# Minibinder variants against HypC

The target is the bacterial hydrogenase assembly protein HypC.

Target sequence: MCLAVPGKIISLKNSNAEVDFNGVKRAVSLDLVPEAKKNDYVLVHAGFAIQVLEPKEAEETLKLFAEIYGKEHKDALSGPLSHVKP

Starting binder sequence: SAAAARREARRQIAIMVRFFIVTIVEEGEPPRKQIARLLRESDKEDVREIAQETKDYLEREAKKNPDSERIRRLHEAAKMLLEAIKELIKAMQ

Predicted structure:
């Protein structure tokens, strides 16, 4: 399932954000999480933020994804991380 | 407390509902096996209610932004998800 590194919102305008995933910046839609603000961390799936992360919730969320999708820890919620070079 | 545990479970369901909506946008159809698994792992009425609330939110956003193709697609996917959830709940009874 998805053990993606969270991305940090570095800027936003309307329902669009620039999100930093360990130095890789990607455009992300905030349409599903309108409460997201600059400097929040988000879990991203296919270009959409689906969760604003609080520190202790991320592990529980990833466990549920693993239960729902099996134990494929690298099927990342964050599309940008699938492009990271070895 | 039991109330706190239910609030946390509902928050987790909301995340999965949003994930499934985006999956439908990308793939064109509900991931029925995974939806069924969520329904087995969760309070089924909570799942249905949260999917309904999300669809209703996206319906309002689509009306506010009639020219947004992105919002239109999210709304359509939310409707498909809600119908799949209702069908699966019936099948599990």
């Amino acid at each position: 399932m998805c053990l993606a590194v969270p991305g940090k919102i570095i800027s936003l305008k309307n329902s669009n954000a620039e999100v930093d995933f360990n130095g890789v910046k990607r455009a992300v839609s905030l349409d599903l999480v309108p409460e997201a603000k600059k400097n929040d961390y988000v879990l991203v799936h296919a270009g959409f933020a689906i969760q604003v992360l609080e520190p202790k919730e991320a592990e529980e969320t990833l466990k549920l994804f693993a239960e729902i999708y099996g134990k494929e820890h690298k099927d990342a919620l964050s599309g940008p991380l699938s492009h990271v070079k070895p | 407390s039991a109330a706190a545990a239910r609030r946390e479970a509902r928050r987790q369901i909301a995340i999965m509902v949003r994930f499934f909506i985006v999956t439908i946008v990308e793939e064109g159809e509900p991931p029925r096996k995974q939806i069924a698994r969520l329904l087995r792992e969760s309070d089924k009425e909570d799942v249905r209610e949260i999917a309904q609330e999300t669809k209703d939110y996206l319906e309002r956003e689509a009306k506010k932004n009639p020219d947004s193709e992105r919002i239109r697609r999210l709304h359509e996917a939310a409707k498909m998800l809600l119908e799949a959830i209702k069908e699966l709940i019936k099948a599990m009874q």

All structures and outcomes described here come from computation, and none has been measured.

## Arg70Ile

The starting design serves as the first template. Its Arg70, on helix 4, forms a salt bridge with target Asp31, hydrogen bonds to Asn16 and Ser29, and rests against Phe48. With isoleucine here, the variant underperforms in silico and is set aside. No reliable complex emerges, probably because a short hydrocarbon side chain cannot replace arginine's polar network.

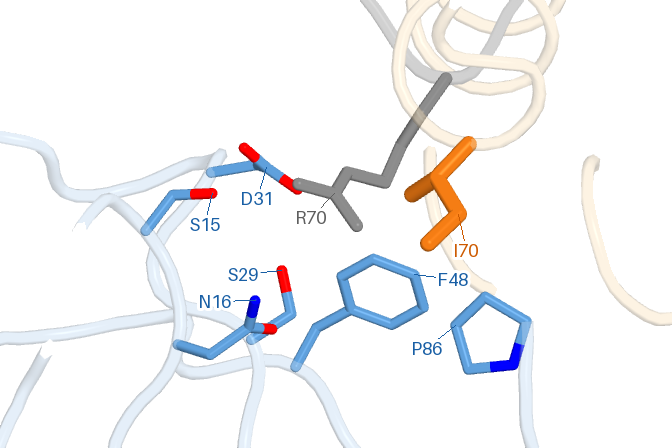
Arg70Ile, with the old side chain in gray, the new one in orange, and target residues including Asn16, Ser29, Asp31 and Phe48 in blue. The close-ups each come from a single predicted structure, whose polar contacts are dashed; the description keeps to bonds found in a majority of the models.

## Glu83Lys

Binder Glu83, also on helix 4, has no consistent contact with HypC. Reversing its charge leaves predicted performance about the same, and the template stands. Lysine finds no steady partner either, which suggests that charge matters little at this position.

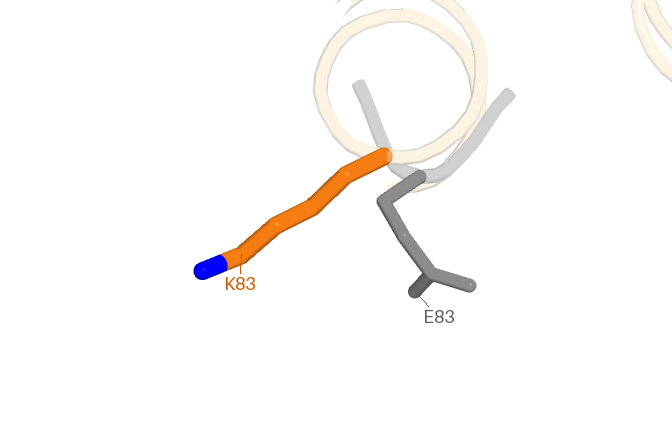
Glu83Lys on the binder, with no target residue near enough to be drawn.

## Phe19His

Phe19, on binder helix 1, sits among target His45, Ile50, Phe65 and Tyr69. The histidine variant performs on a par with the template and is not adopted. Its ring keeps the aromatic neighbors, loses Ile50 and adds a hydrogen bond to Tyr69, so the polar gain may offset the lost packing.

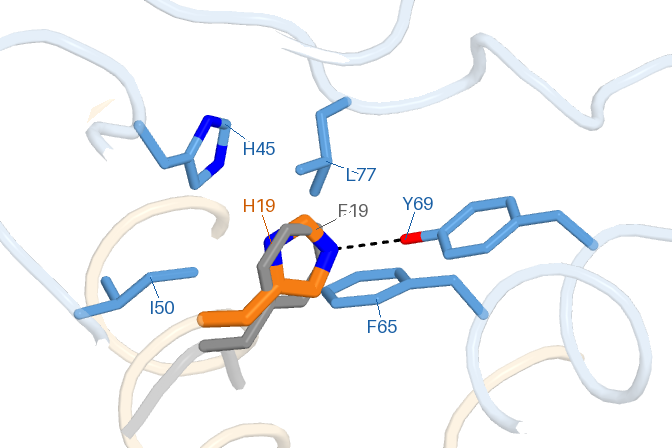
Phe19His among target His45, Ile50, Phe65 and Tyr69.

## Tyr57Arg

On helix 3, binder Tyr57 hydrogen bonds to the backbone of target Asp31 and lies against Pro34. Arginine makes no appreciable difference in silico, so tyrosine stays. The new side chain only grazes target Leu32, implying that the tyrosine's contacts are dispensable in this template.

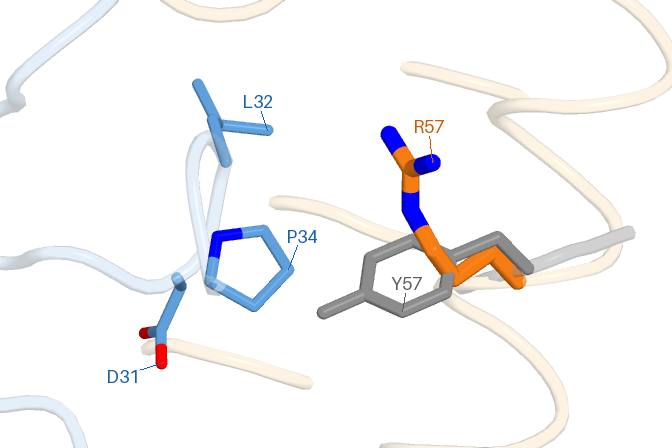
Tyr57Arg beside target Asp31, Leu32 and Pro34.

## Gln12Asn

This substitution shortens binder Gln12, a helix 1 residue that leans on target Glu60 and hydrogen bonds to the side chain and backbone of Thr61. The variant roughly matches the template, which is retained. Asparagine gives up those contacts and meets target Leu64 instead, so the bonds to Thr61 appear to be replaceable.

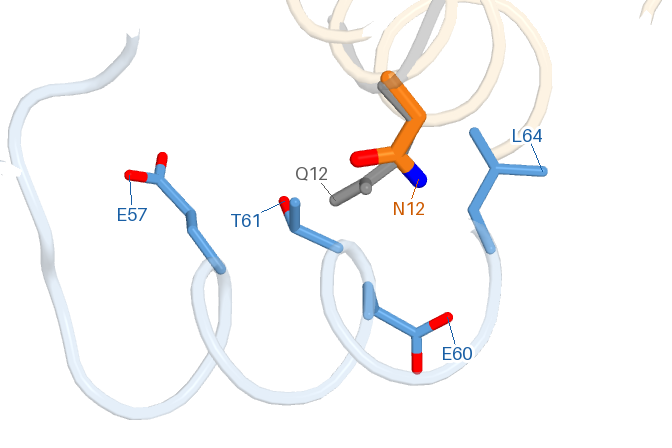
Gln12Asn near target Glu60, Thr61 and Leu64.

## Glu8Asn

Binder Glu8, a turn earlier on helix 1, just brushes target Glu60. Exchanging it for asparagine has little computed effect, and the substitution is not kept. The neutral amide hydrogen bonds to Glu60, but that bond apparently adds too little to matter.

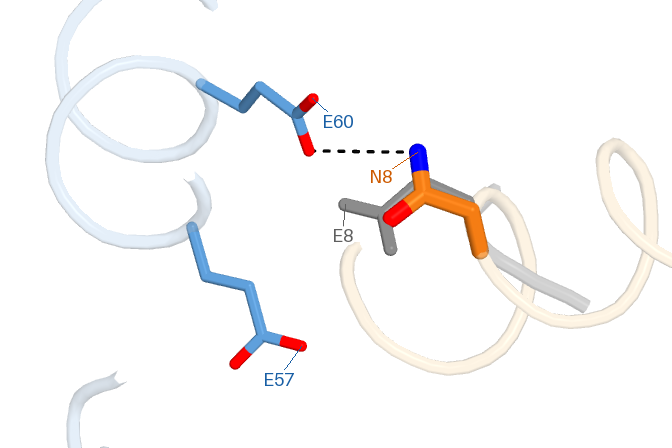
Glu8Asn opposite target Glu57 and Glu60.

## Arg37Tyr

Arg37, on binder helix 2, lies against target Ile68. Tyrosine underperforms in silico, and arginine remains. The variant cannot be placed on HypC with confidence, leaving the cause uncertain. A rigid ring may fit beside Ile68 less easily than a flexible chain, or the positive charge may be useful near this acidic target helix.

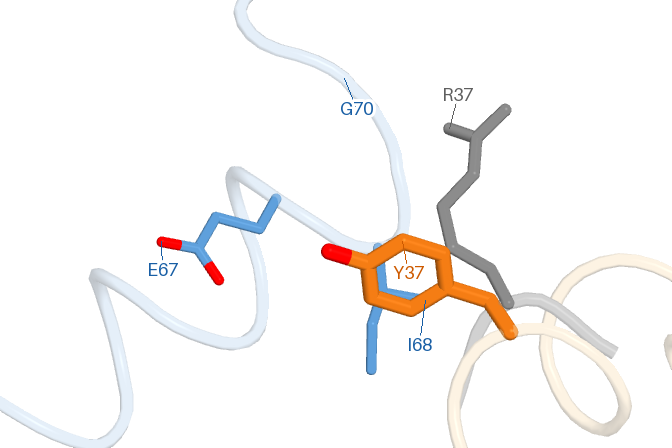
Arg37Tyr beside target Glu67, Ile68 and Gly70.

## Val22Met/Gln34Met

Methionine replaces both binder Val22, which meets target His45 and Phe48 from helix 1, and binder Gln34, which meets target Ile68 and Tyr69 from helix 2. The pair underperforms by a wide margin in silico and is dropped. There is no dependable bound model to inspect. Crowding at position 22 is plausible, but this variant cannot assign the loss to either substitution.

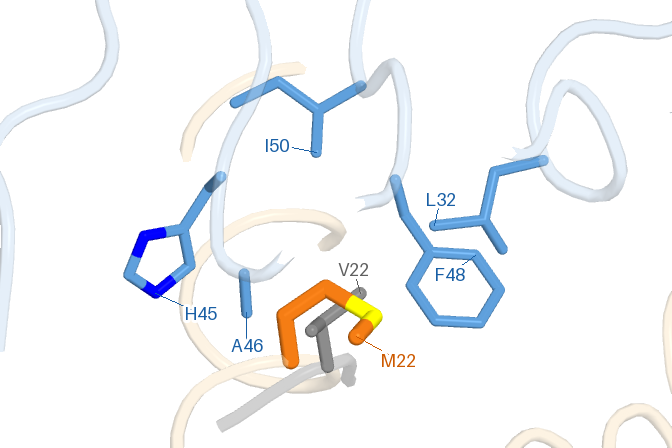
Val22Met, from the paired variant, near target Leu32, His45, Phe48 and Ile50.

## Gln12Leu/Ile15Met

Both substitutions fall on binder helix 1, where Gln12 contacts target Glu60 and hydrogen bonds to Thr61, and Ile15 touches only target Gln51. In silico the variant far outperforms the template and takes its place.

Leu12 makes light contact with target Thr61 and Leu64, while Met15 reaches target Ile50, Gln51, Thr61 and Phe65. The longer, unbranched methionine seems to fill a space between HypC's strand and helix, burying more nonpolar surface. Leucine also favors helix formation, and the gain belongs to the pair.

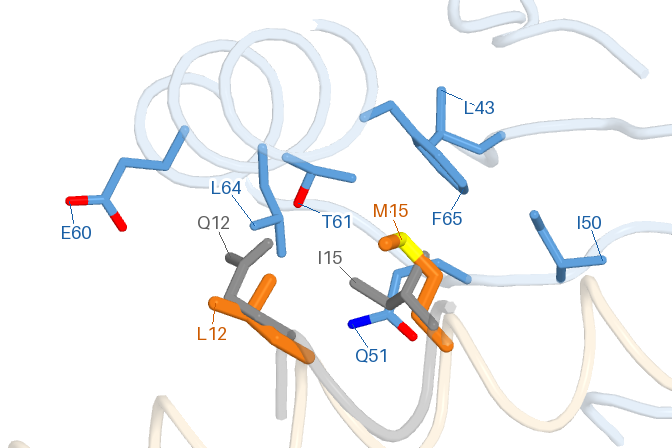
Gln12Leu/Ile15Met with target residues including Ile50, Gln51, Thr61, Leu64 and Phe65.

## Met15Val

In the new template, binder Met15 spans target Ile50, Gln51, Thr61 and Phe65. Shortening it to valine gives a variant that underperforms in silico, so methionine is retained. Valine no longer reaches Thr61, and binder Arg18 loses a hydrogen bond to target Gln51. Together with isoleucine's limited contact earlier, this suggests that the site prefers a long, flexible side chain to a beta-branched one.

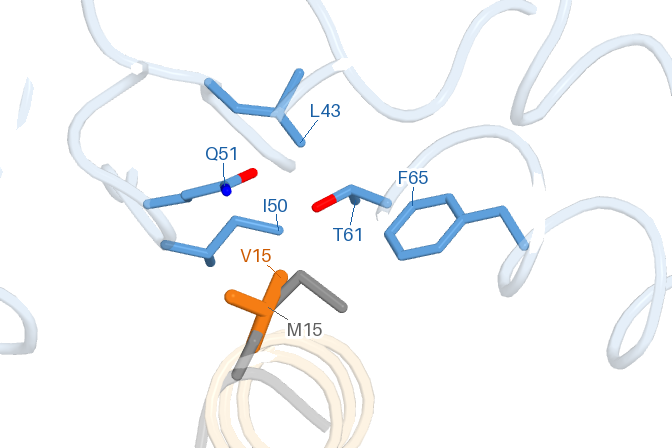
Met15Val among target Leu43, Ile50, Gln51, Thr61 and Phe65.

## Phe19Tyr/Gln34Pro

Binder Phe19 now contacts target Met1, His45, Ile50, Phe65 and Tyr69, and binder Gln34 also touches Tyr69. With tyrosine and proline in their places, the design underperforms in silico, and neither is carried forward. Tyr19 loses Phe65 and Tyr69, while Pro34 has no lasting target contact. The added hydroxyl may displace the ring, and proline may distort helix 2, but their effects cannot be separated.

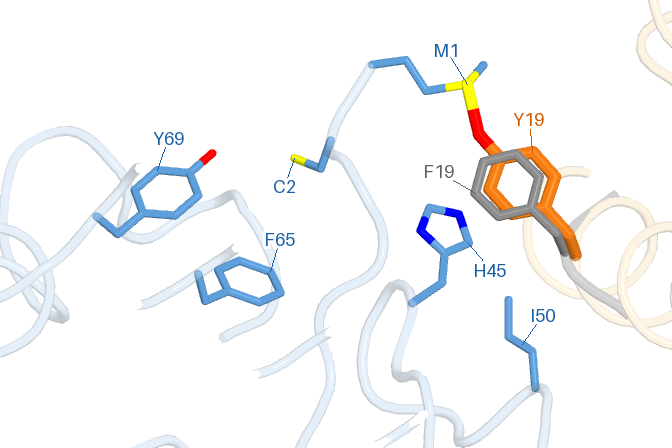
Phe19Tyr, from the paired variant, among target Met1, His45, Ile50, Phe65 and Tyr69.

## Val22Lys

Binder Val22, tucked against target His45 and Phe48, becomes lysine. This variant underperforms severely in silico and is discarded. It yields no trustworthy complex, but a long, charged side chain would probably be hard to fit and costly to bury here. A need for compactness would also agree with the result for Val22Met/Gln34Met.

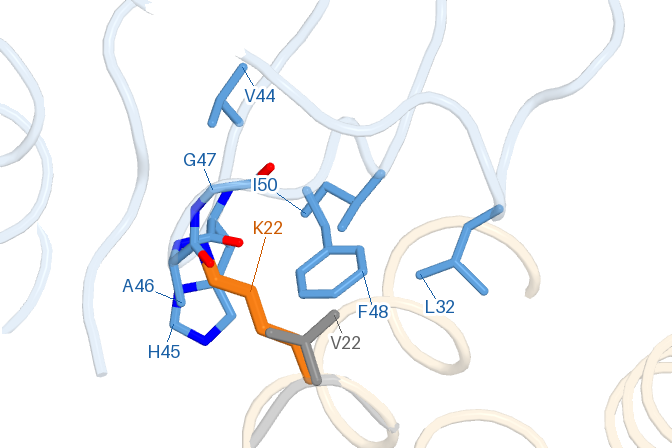
Val22Lys laid onto the template's pose, near target Leu32, His45, Phe48 and Ile50.

## Phe20Met

Phe20, on binder helix 1, only skims target Tyr69 in this template. The methionine variant underperforms in silico, leaving phenylalanine in place. Met20 lightly touches target Ile68 and Tyr69, and binder Met16 gains contact with Tyr69. These contacts do not explain the decline.

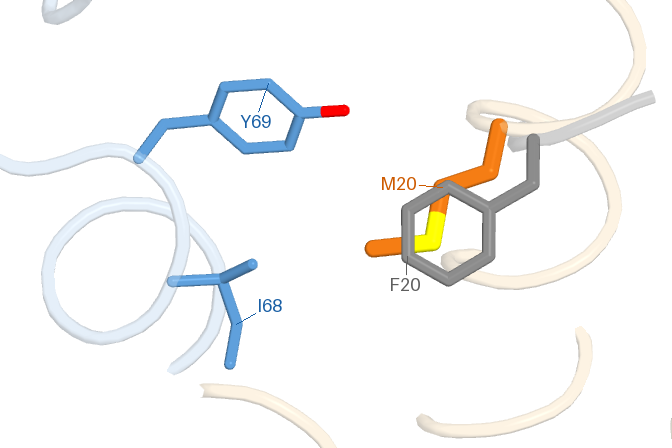
Phe20Met beside target Ile68 and Tyr69.

## Glu8Arg

In the current template, binder Glu8 lies close to the like charges of target Glu57 and Glu60. The arginine variant outperforms it in silico and becomes the template. Arg8 forms a salt bridge with Glu60, which likely turns repulsion into attraction. Neutral asparagine made little difference here, hinting that the positive charge matters, although that comparison used an earlier template.

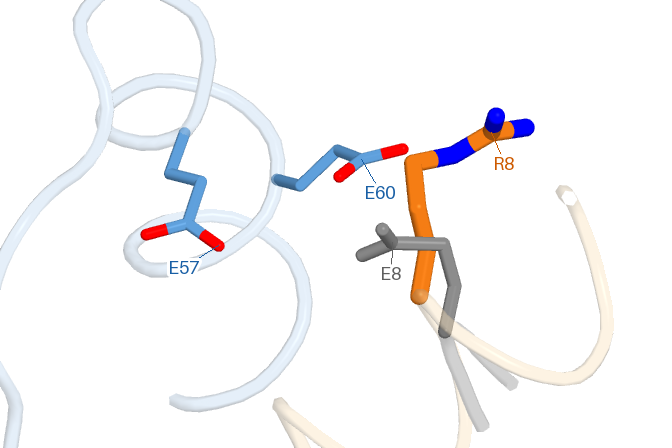
Glu8Arg opposite target Glu57 and Glu60.

## Gln34Val

Binder Gln34, resting on target Ile68 and Tyr69, is now changed alone. Valine comes out about level in silico and is not adopted. It touches the same residues, so the amide seems unnecessary. That tolerance does not establish whether methionine or proline was harmless in the earlier pairs.

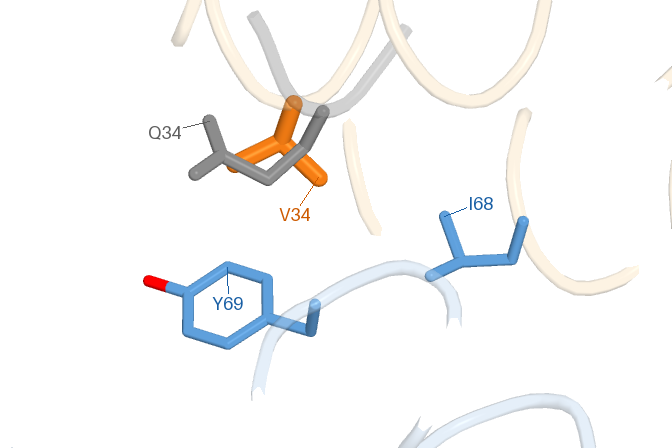
Gln34Val beside target Ile68 and Tyr69.

## Arg18Tyr/Pro31Arg

From helix 1, binder Arg18 lies along target Leu32, Val33 and Ile50, hydrogen bonding to Gln51 and to the backbones of Leu32 and Ile50. Binder Pro31, in a loop, has only glancing contact with target Tyr69. The double substitution underperforms heavily in silico, and the template is unchanged. No convincing bound arrangement is predicted. Tyrosine's inability to reproduce arginine's hydrogen bonds is a likely factor, though losing proline could also unsettle the loop.

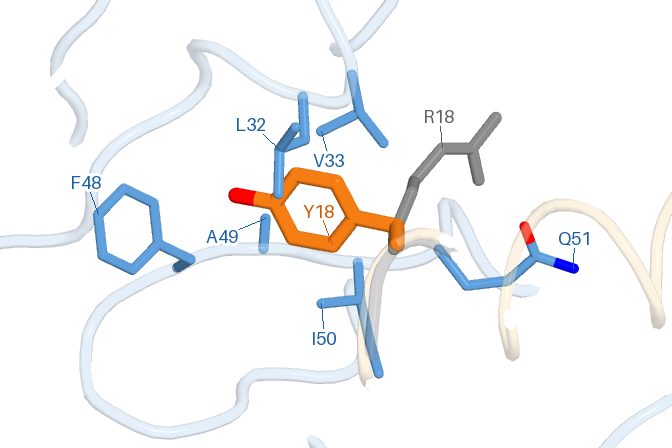
Arg18Tyr, with the variant laid onto the template's pose, near target Leu32, Val33, Ile50 and Gln51.

## Glu41Arg

On helix 2, binder Glu41 sits near another negative side chain, target Glu67. Arginine outperforms glutamate in silico and joins the template. It makes a salt bridge with Glu67 and lies against target Leu64. The benefit probably comes from complementary charge, with some help from the added packing.

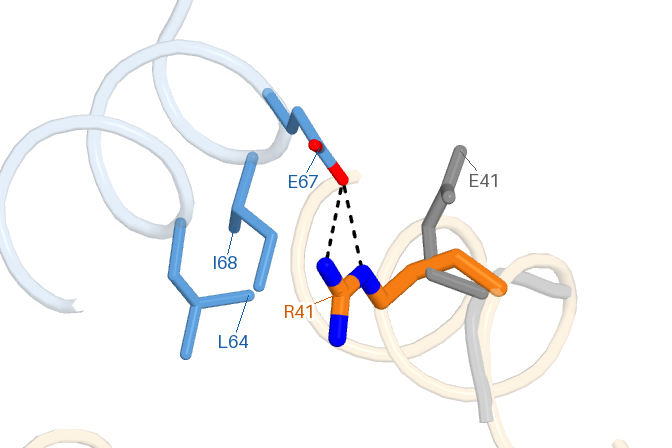
Glu41Arg near target Leu64, Glu67 and Ile68.

## Thr23Asn

Thr23, on binder helix 1, hydrogen bonds to target His45. Computed performance is essentially unchanged with asparagine, so threonine stays. Asn23 preserves the bond and adds another to target Tyr69, which may do little more than replace a bond to water.

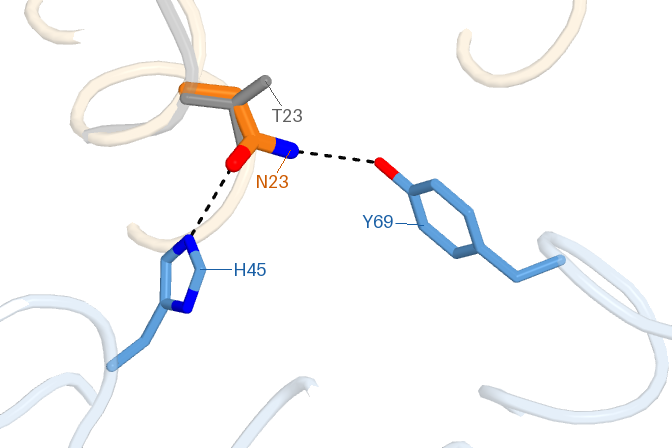
Thr23Asn beside target His45 and Tyr69.

## Glu8Arg/Gln12Leu/Ile15Met/Glu41Arg

The best design carries these four substitutions. It far outperforms the starting binder in silico, and its interface is predicted with confidence.

Final binder sequence: SAAAARRRARRLIAMMVRFFIVTIVEEGEPPRKQIARLLRRSDKEDVREIAQETKDYLEREAKKNPDSERIRRLHEAAKMLLEAIKELIKAMQ

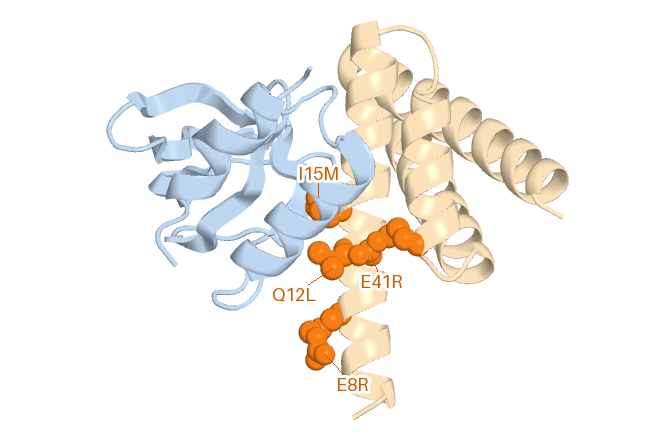
The final complex, with HypC in pale blue, the binder in pale orange and the side chains that differ from the start as orange spheres.

## What the predictions favor against HypC

Binder helix 1 carries most of the modelled interface, and the predictions favor hydrophobic side chains matched in shape to each site. Position 15 suits a long, flexible methionine reaching target Leu43, Ile50, Thr61 and Phe65, accompanied here by leucine at 12. Binder Met16 covers target Leu64, Phe65 and Ile68, though it was never varied. Position 19 accepts phenylalanine or histidine, position 20 prefers phenylalanine to methionine, and position 22 appears to need something compact and nonpolar against target His45 and Phe48.

Around this core, the predictions favor arginine. At binder positions 8 and 41 it does better than glutamate opposite HypC's acidic helix, although the Arg8 salt bridge does not appear in the final model. Binder Arg70 is worth keeping for its network around target Asp31, as is Arg37, which meets target Ile68 and, in the final complex, Glu72. Binder Arg18 also looks important for its hydrogen bonds to the target, with the caveat that it was changed only in a pair.

The predictions argue against acidic residues facing target Glu57, Glu60 or Glu67, and against valine at binder position 15, lysine at 22, tyrosine at 37 and isoleucine at 70. Proline within helix 2 is suspect on paired evidence alone. New hydrogen bonds from positions 8, 19 and 23 bring no clear advantage, so stronger predicted binding is more likely to come from well-fitted nonpolar packing and complementary charge.